A nanobody against a DUF6894 protein from Aureimonas

This site asks a binder to cover greasy side chains while satisfying the charged ones beside them, because aspartates and arginines lie among leucines, valines and isoleucines on adjoining helices and strands. The target is a DUF6894 domain-containing protein from Aureimonas sp. Leaf454, possibly one domain of it. All structures and binding effects here are computed, and none is measured.

Target sequence: MPRYFFHVVSTTGTVHDPEGSELADLDAALDEAIENARDAMSRSISRGHDVSRRDAIRICDEGGLVLRVVPYTDAILSDGD

Starting nanobody: QVKLQQSGGGLVQPGGSLRLSCAASESISSAFSMGWYRQAPGNQRELVATIYISGSTYYADSVKGRFTISRDNAKNTVYLQMNNLEPGDTAVYYCNLIIHRRGRRSPSYWGQGTQVTVSS

Structure prediction before any mutation:
Amino acid sequence: MPRYFFHVVSTTGTVHDPEGSELADLDAALDEAIENARDAMSRSISRGHDVSRRDAIRICDEGGLVLRVVPYTDAILSDGD
Amino acid sequence: QVKLQQSGGGLVQPGGSLRLSCAASESISSAFSMGWYRQAPGNQRELVATIYISGSTYYADSVKGRFTISRDNAKNTVYLQMNNLEPGDTAVYYCNLIIHRRGRRSPSYWGQGTQVTVSS
Repeated sequence: MPRYFFHVVSTTGTVHDPEGSELADLDAALDEAIENARDAMSRSISRGHDVSRRDAIRICDEGGLVLRVVPYTDAILSDGD
Repeated sequence: QVKLQQSGGGLVQPGGSLRLSCAASESISSAFSMGWYRQAPGNQRELVATIYISGSTYYADSVKGRFTISRDNAKNTVYLQMNNLEPGDTAVYYCNLIIHRRGRRSPSYWGQGTQVTVSS
């Protein structure tokens, strides 16, 4: 299975994913990134902090090529989950 | 099955402009994102620009300030305005659509590709 890296980019820098994850395809990597962003925002709210509206997850391959980007604000669905 | 029909492209001199279009066979108003990728011969397909359902945009560093992505939900079309083109922008450009589904994978769809050539 391909290995995808999920780097968190913020206004203060990038938190690199050193290990990556083996996932079936890029669509699976997108779903993982959305869940990661939701989890991070949920933890911030639980600690009494606002969400990081300018953070994003960059999904990269092993060579560092940016395959997709998921802004934290776009990981939140408003269509009546 | 969503189908994406691309148009635009062609041969242009350095410094010139082109506008790419990508029309979807279904409504794009609820699409998670639509975007553009490009692939030069011998290279991997790289992300160029994305517009999200929120209206947020992403641009690769190599095209920031020169390219603008936009969408027209009434026409189910996304556009890439490319200004101040450089030889390094020569590639086949592919439109990509991502549909988000609750409790399901978010399927992606690809256009057929449009050649852009920047040469004197």

Numbering is sequential along each chain, without an antibody scheme. Substitutions are always in the nanobody, and the residues it touches are the target's. Each mutant is made from the incumbent, the best design so far, and compared with it.

At the start, the nanobody's CDR1 meets the target's helices, CDR2 lies along the V69–D74 stretch, and CDR3 reaches D27, D31 and the tail. Framework Y37 hydrogen-bonds to the backbone of target L67.

Mutant 1 combines Y58D in CDR2 with R102K and R105W in CDR3. Y58 rests on target V69, R102 hydrogen-bonds to the backbone of G80 and D81, and R105 forms a salt bridge with D25. The mutant is far inferior by the score. It has no reliable pose, but losing both a nonpolar contact and a charge pair could explain the drop.

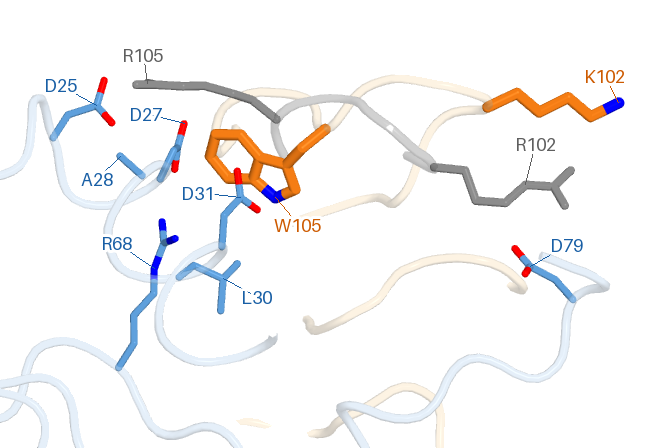
R105W and R102K laid onto the earlier pose near target D25, D27 and D79, with old side chains gray, new ones orange and target residues blue. Here and below, any dashes link polar atoms that lie close in one sampled model; the discussion ignores those that don't recur across predictions.

Mutant 2 carries Y52F, Y58D and S108N. In CDR2, Y52 hydrogen-bonds to the target's V69 backbone and lies against V69, P71 and D74, while Y58 also covers V69. S108 in CDR3 hydrogen-bonds to D27 and R68. By the score, this combination is inferior, and its placement is uncertain. Aspartate is plausibly a poor cover for valine, though any of the three could be responsible.

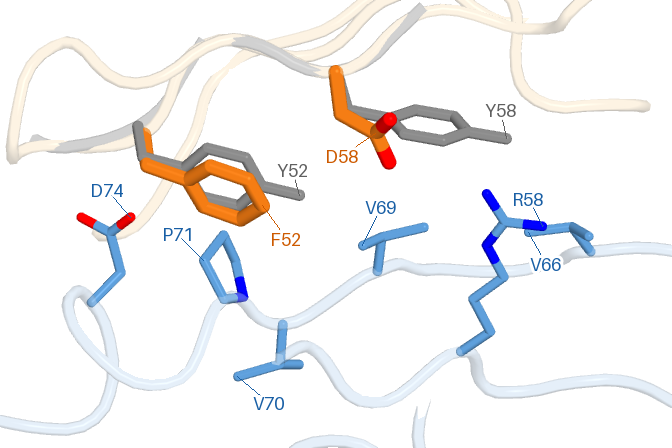
Y52F and Y58D overlaid on the earlier pose beside target V69, P71 and D74.

Mutant 3 pairs F32L with S54F. F32 in CDR1 sits against target L30, I34 and D74, and S54 in CDR2 hydrogen-bonds to D74 through both backbone and side chain. The result is far inferior, with no dependable pose. Leucine probably fills less of the hydrophobic patch, and phenylalanine has no hydroxyl to offer the aspartate.

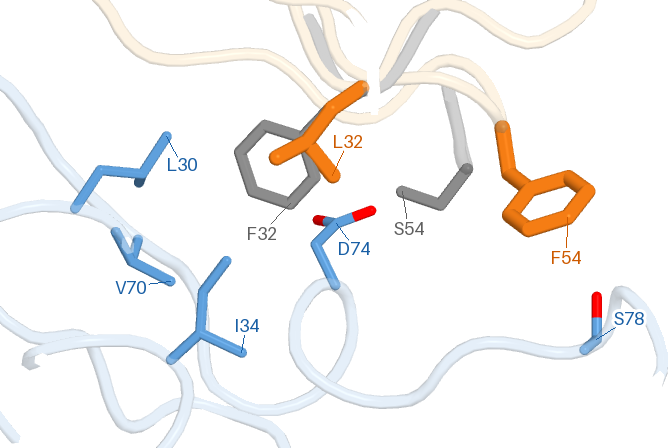
F32L and S54F placed on the earlier pose near target L30, I34 and D74.

Mutant 4 makes R105E and S106L, changing the salt-bridge partner of target D25 and the hydrogen-bond partner of D31. The score puts it far below the incumbent. Although the pose is unresolved, the chemistry suggests why: glutamate would face a like charge, and leucine's side chain cannot hydrogen-bond.

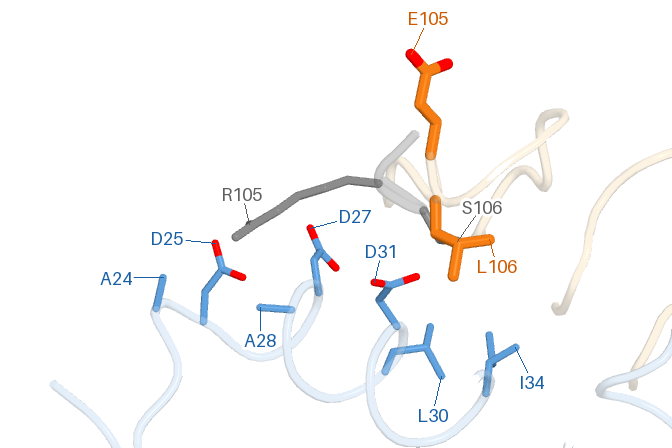
S106L and R105E near target D25, D27 and D31.

Mutant 5 joins Y52L to I98D. Y52 covers target V69 and P71, and I98 in CDR3 nestles against L30 and R68. This pair proves far inferior and yields no trustworthy pose. Aspartate might seem a partner for R68, but burying its charge beside L30 is probably costly, and the ring at 52 is gone too.

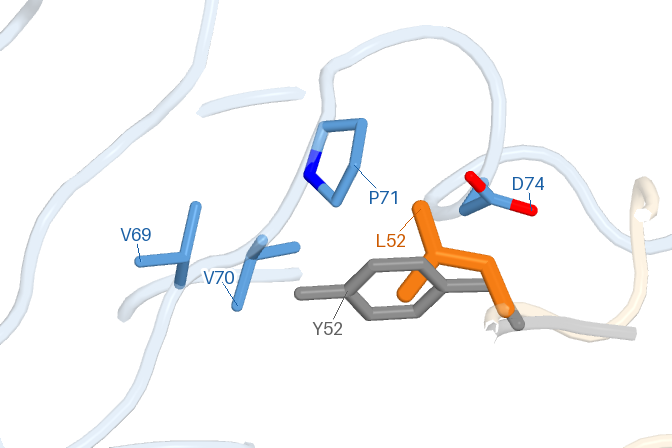
Y52L superimposed on the earlier pose beside target V69, P71 and D74.

Mutant 6 brings together Y52M, H100F and S108N. Y52 lies across target P71, H100 in CDR3 touches L77, and S108 links D27 and R68. It is far inferior by the score, and the model cannot place it with confidence. Flexible methionine may be a poor substitute for a flat ring, but its effect is not isolated.

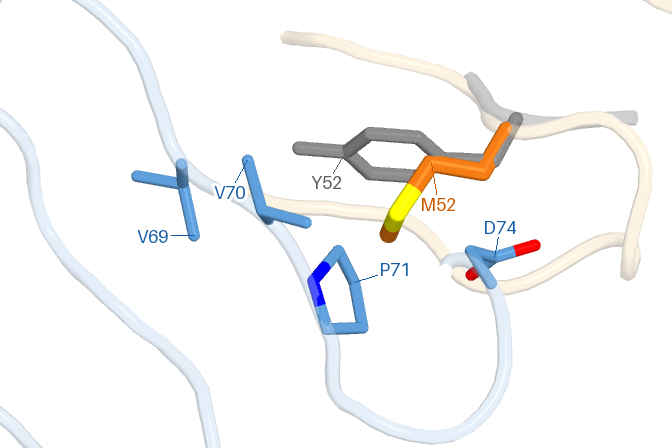
Y52M laid onto the earlier pose next to target V69, P71 and D74.

Mutant 7 has S106L and P107R, neighbors in CDR3. S106 hydrogen-bonds to target D31, whereas P107 only grazes D27. The score rates it inferior, and no clear pose emerges. Leucine may deprive D31 of a partner, and removing proline could also alter the loop.

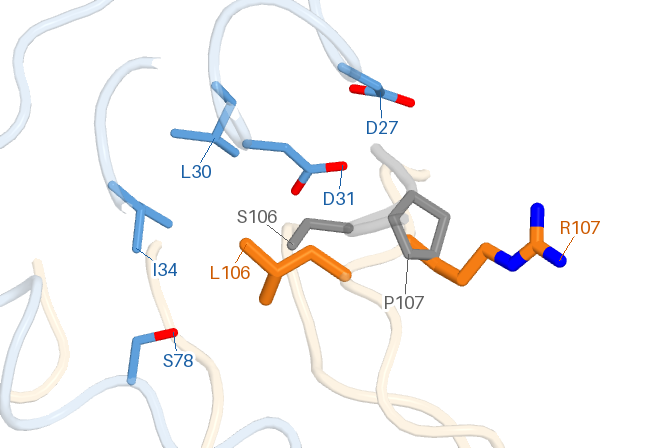
S106L and P107R near target D27, L30 and D31.

Mutant 8 introduces Y52T, H100W and S108R, at the contacts with target V69 and P71, with L77, and with D27 and R68, respectively. It comes out far inferior, without a credible pose. Threonine probably leaves P71 uncovered, while the two bulky replacements may crowd CDR3.

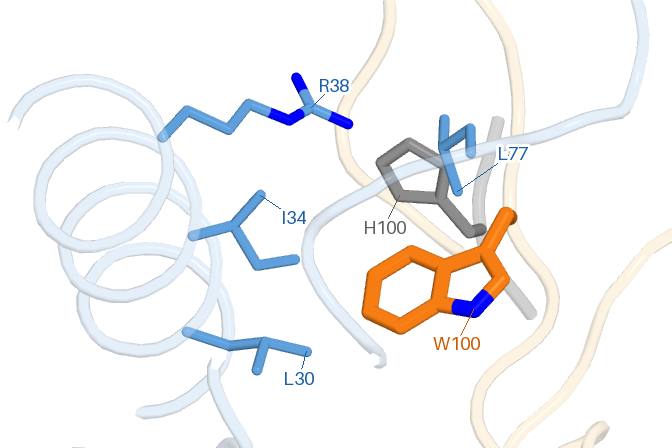
H100W overlaid on the earlier pose near target I34, R38 and L77.

Mutant 9 tests I53V and R102F. The nanobody's I53, in CDR2, brushes target D74, and R102 holds the backbone of G80 and D81. The score is essentially unchanged, so the incumbent stays. V53 still brushes D74, and F102 now leans on target R38. Either this new contact offsets the lost hydrogen bonds, or bonds to the tail contribute little.

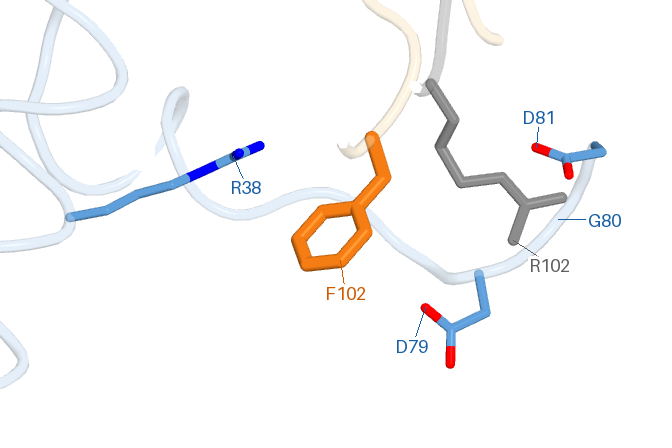
R102F with target R38, G80 and D81.

Mutant 10 combines I53R and S106N. I53 has only its light contact with target D74, and S106 hydrogen-bonds to D31. The mutant is superior by the score and becomes the incumbent. N106 bonds to D31 through both backbone and side chain and also touches I34, while the nanobody's R53 skims D74 and I76 to S78. Framework contacts shift, and S54 loses its backbone bond to D74. The fuller engagement of D31 may help, as may positive charge near an acidic surface.

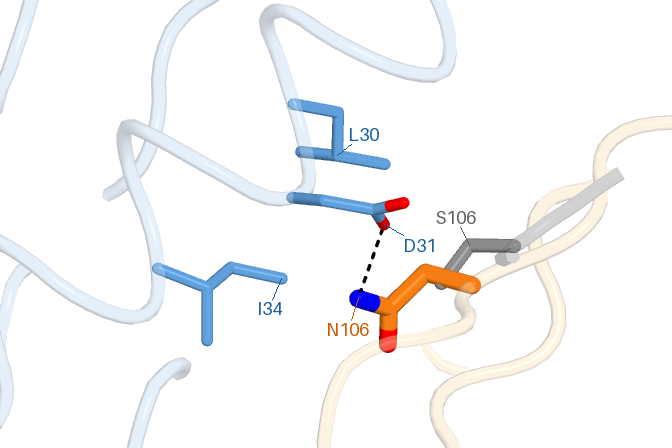
S106N beside target L30, D31 and I34.

Mutant 11 makes R102K and S108R. In this incumbent, R102 only skims target L77 and D79, and S108 hydrogen-bonds to D27. The outcome is far inferior, with an uncertain pose. Since R102 touches so little, S108R is the likelier cause: arginine may be too long for the space and could repel target R68.

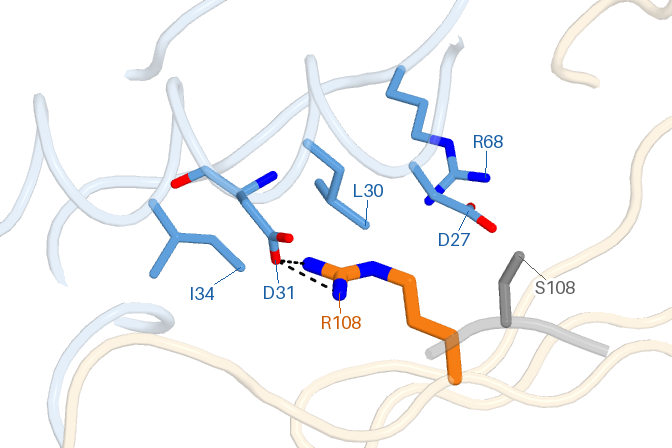
S108R among target D27, D31 and R68.

Mutant 12 pairs Y52F with S56K in CDR2. Y52 bonds to the target's V69 backbone and rests on P71 and D74, while S56 scarcely reaches D74. The score finds this pair superior, and both substitutions carry forward. F52 gives up the hydrogen bond but lies against V69, P71 and D74. K56 stretches over P71 to hydrogen-bond with T73 and the backbone of the target's R53. F32 gains contact with L30 and V70, and S54 recovers its backbone bond. Lysine's reach and closer nonpolar packing may both contribute.

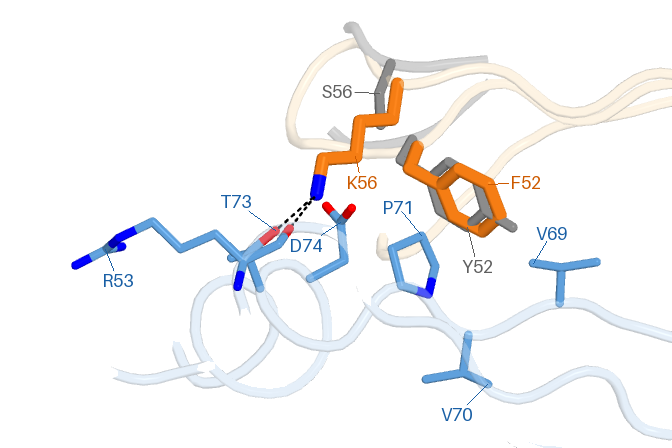
Y52F and S56K with target R53, V69, P71, T73 and D74.

Mutant 13 carries F52Q and N96T. F52 covers target V69, P71 and D74, and N96 in CDR3 lightly touches R68. It falls far short of the incumbent by the score and has no reliable pose. A polar, flexible glutamine probably suits the valine and proline surface poorly.

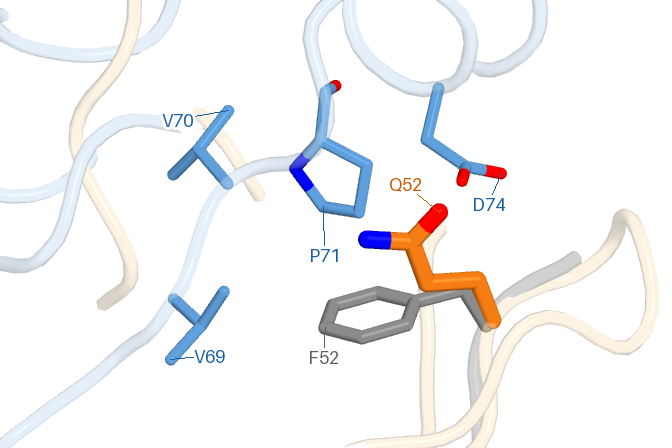
F52Q placed on the earlier pose beside target V69, P71 and D74.

Mutant 14 makes F52Y and S108N, altering the ring over target V69 and P71 and the serine that now bonds to both D27 and R68. The mutant is far inferior, and its pose is doubtful. Tyrosine was accommodated at 52 in earlier incumbents, so suspicion falls on asparagine, although tyrosine may fit less well alongside K56.

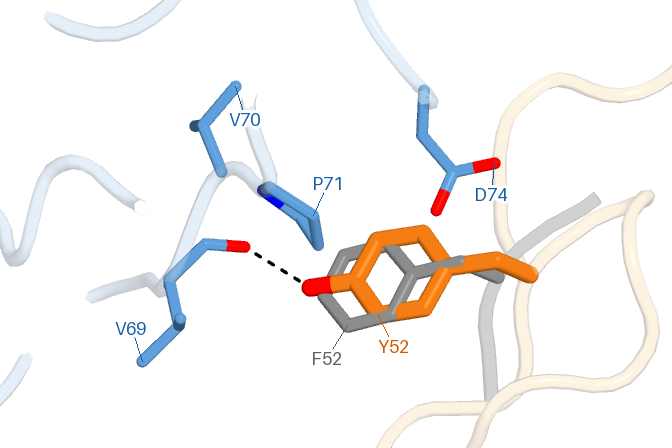
F52Y next to target V69, P71 and D74.

Mutant 15 combines F52D and I98E, replacing the residues that cover target V69 and P71, and L30 and R68. By the score it is far inferior, with no convincing pose. Both substitutions put carboxylates on hydrophobic patches, and target D74 and D27 nearby probably add repulsion.

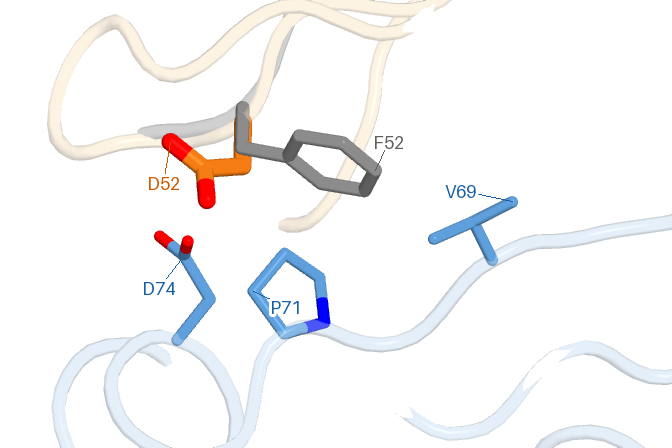
F52D overlaid on the earlier pose near target V69, P71 and D74.

Mutant 16 introduces K56Q, Y58L and R104N. K56 engages target R53, P71 and T73, Y58 covers V66 and V69, and R104 in CDR3 brushes D31 and E35. The score marks it far inferior, and the model settles on no firm pose. Shorter side chains and the loss of two positive charges may all play a part.

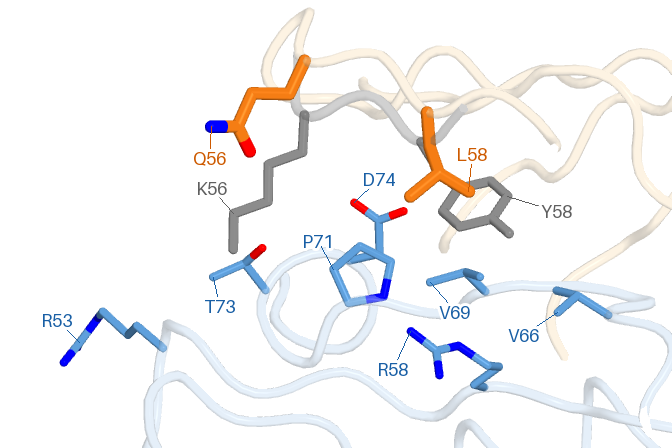
K56Q and Y58L near target R53, V66, V69, P71 and T73.

Mutant 17 has F52L and S54T. F52 lies over target V69 and P71, and S54 bonds to D74 through backbone and hydroxyl. This mutant is far inferior and cannot be placed reliably. Even these conservative substitutions change shape: leucine lacks a flat face, and threonine's methyl could misalign the hydroxyl.

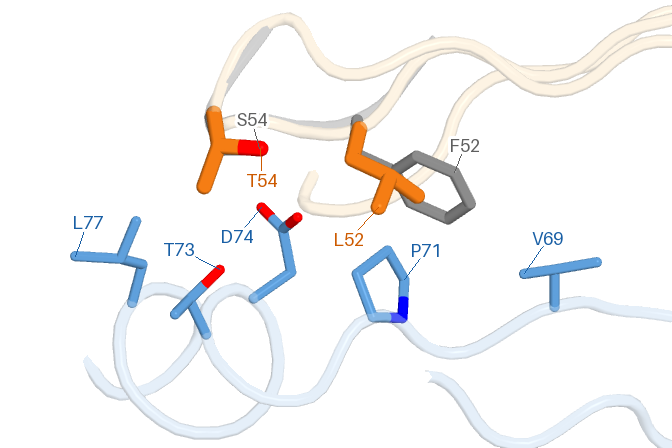
F52L and S54T laid onto the earlier pose beside target V69, P71 and D74.

Mutant 18 pairs F32W with F52Y. F32 touches target L30, I34, V70, D74 and S78, and F52 covers V69, P71 and D74. The pair is far inferior by the score. W32 makes no lasting target contact, while Y52 regains the bond to the V69 backbone. S54 loses its bonds to D74, and K56 its bond to target R53, despite new CDR3 contacts with R38, R68 and D74. Tryptophan is probably too large for the patch, shifting the interface.

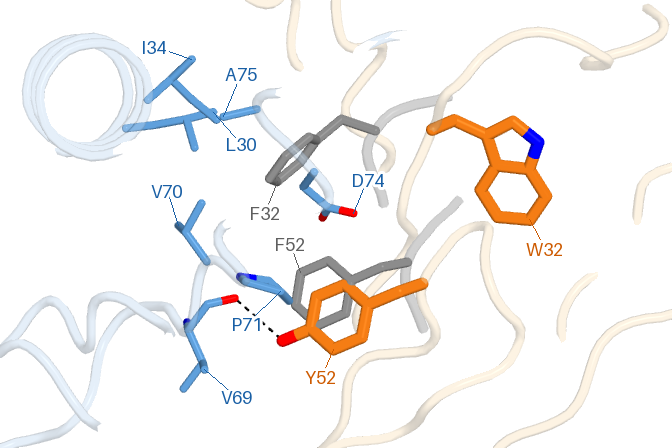
F32W and F52Y with target L30, I34, V69, P71 and D74.

Mutant 19 combines M34V, N106S and P107R. The nanobody's M34, in CDR1, has no steady contact with the target. N106 bonds to target D31 and touches I34, and P107 grazes D27. The mutant is superior by the score and takes over as incumbent. S106 keeps both kinds of bond to D31 and rests on L30, V34 stays off the target, R107 only grazes D27, and Y58 loses V66. These contacts do not clearly explain the gain. Because P107R is accepted here, leucine looks the likelier problem in mutant 7.

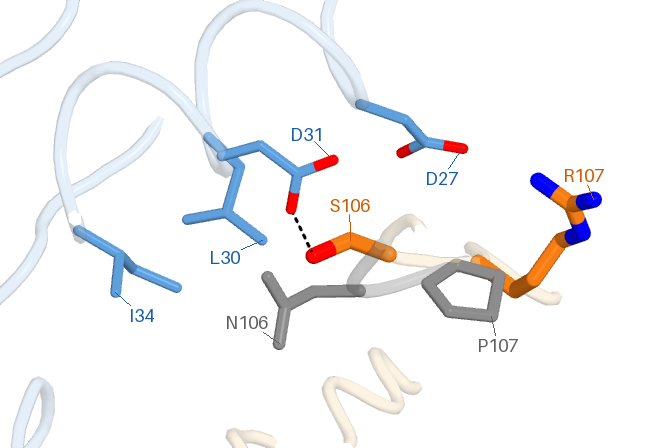
N106S and P107R beside target D27, L30, D31 and I34.

The best design overall is mutant 19, which carries M34V, Y52F, I53R, S56K and P107R relative to the start. It is far superior to the start by the score, and its interface is predicted with confidence.

Final nanobody: QVKLQQSGGGLVQPGGSLRLSCAASESISSAFSVGWYRQAPGNQRELVATIFRSGKTYYADSVKGRFTISRDNAKNTVYLQMNNLEPGDTAVYYCNLIIHRRGRRSRSYWGQGTQVTVSS

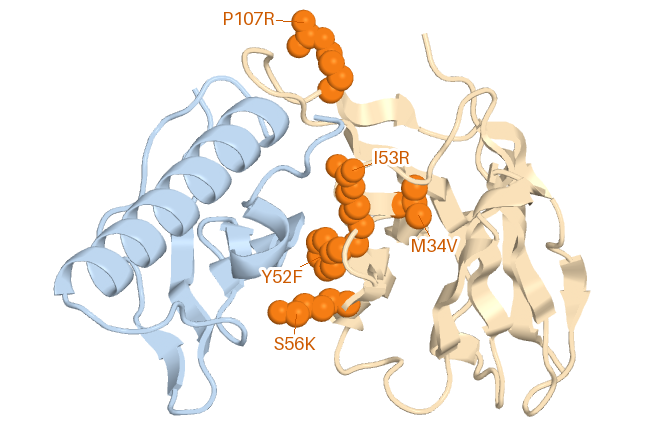
The whole final complex, with the target pale blue, the nanobody pale orange and side chains that differ from the start as orange spheres.

What this target wants, by these predictions, is well-fitted nonpolar cover bordered by hydrogen-bond donors. The nanobody's F32 and I98 cover the patch around target L30, and aromatic rings at 52 and 58 cover V69 and P71, with phenylalanine at 52 in the best design. The predictions favor serine at 54 for target D74, serine or asparagine at 106 for D31, and serine at 108 for D27 and R68. Lysine at 56 reaches target T73 and the R53 backbone, H100 ends up engaging D31 and I34, and framework Y37 holds the L67 backbone. Arginine is accepted at the nanobody's peripheral positions 53 and 107.

The predictions disfavor acidic residues at nanobody positions 52, 58, 98 and 105, nonaromatic residues at 52, leucine or tryptophan at 32, leucine at 106, and larger replacements for the serines at 54 and 108. Every mutant carries several substitutions, so these preferences for individual positions remain inferences.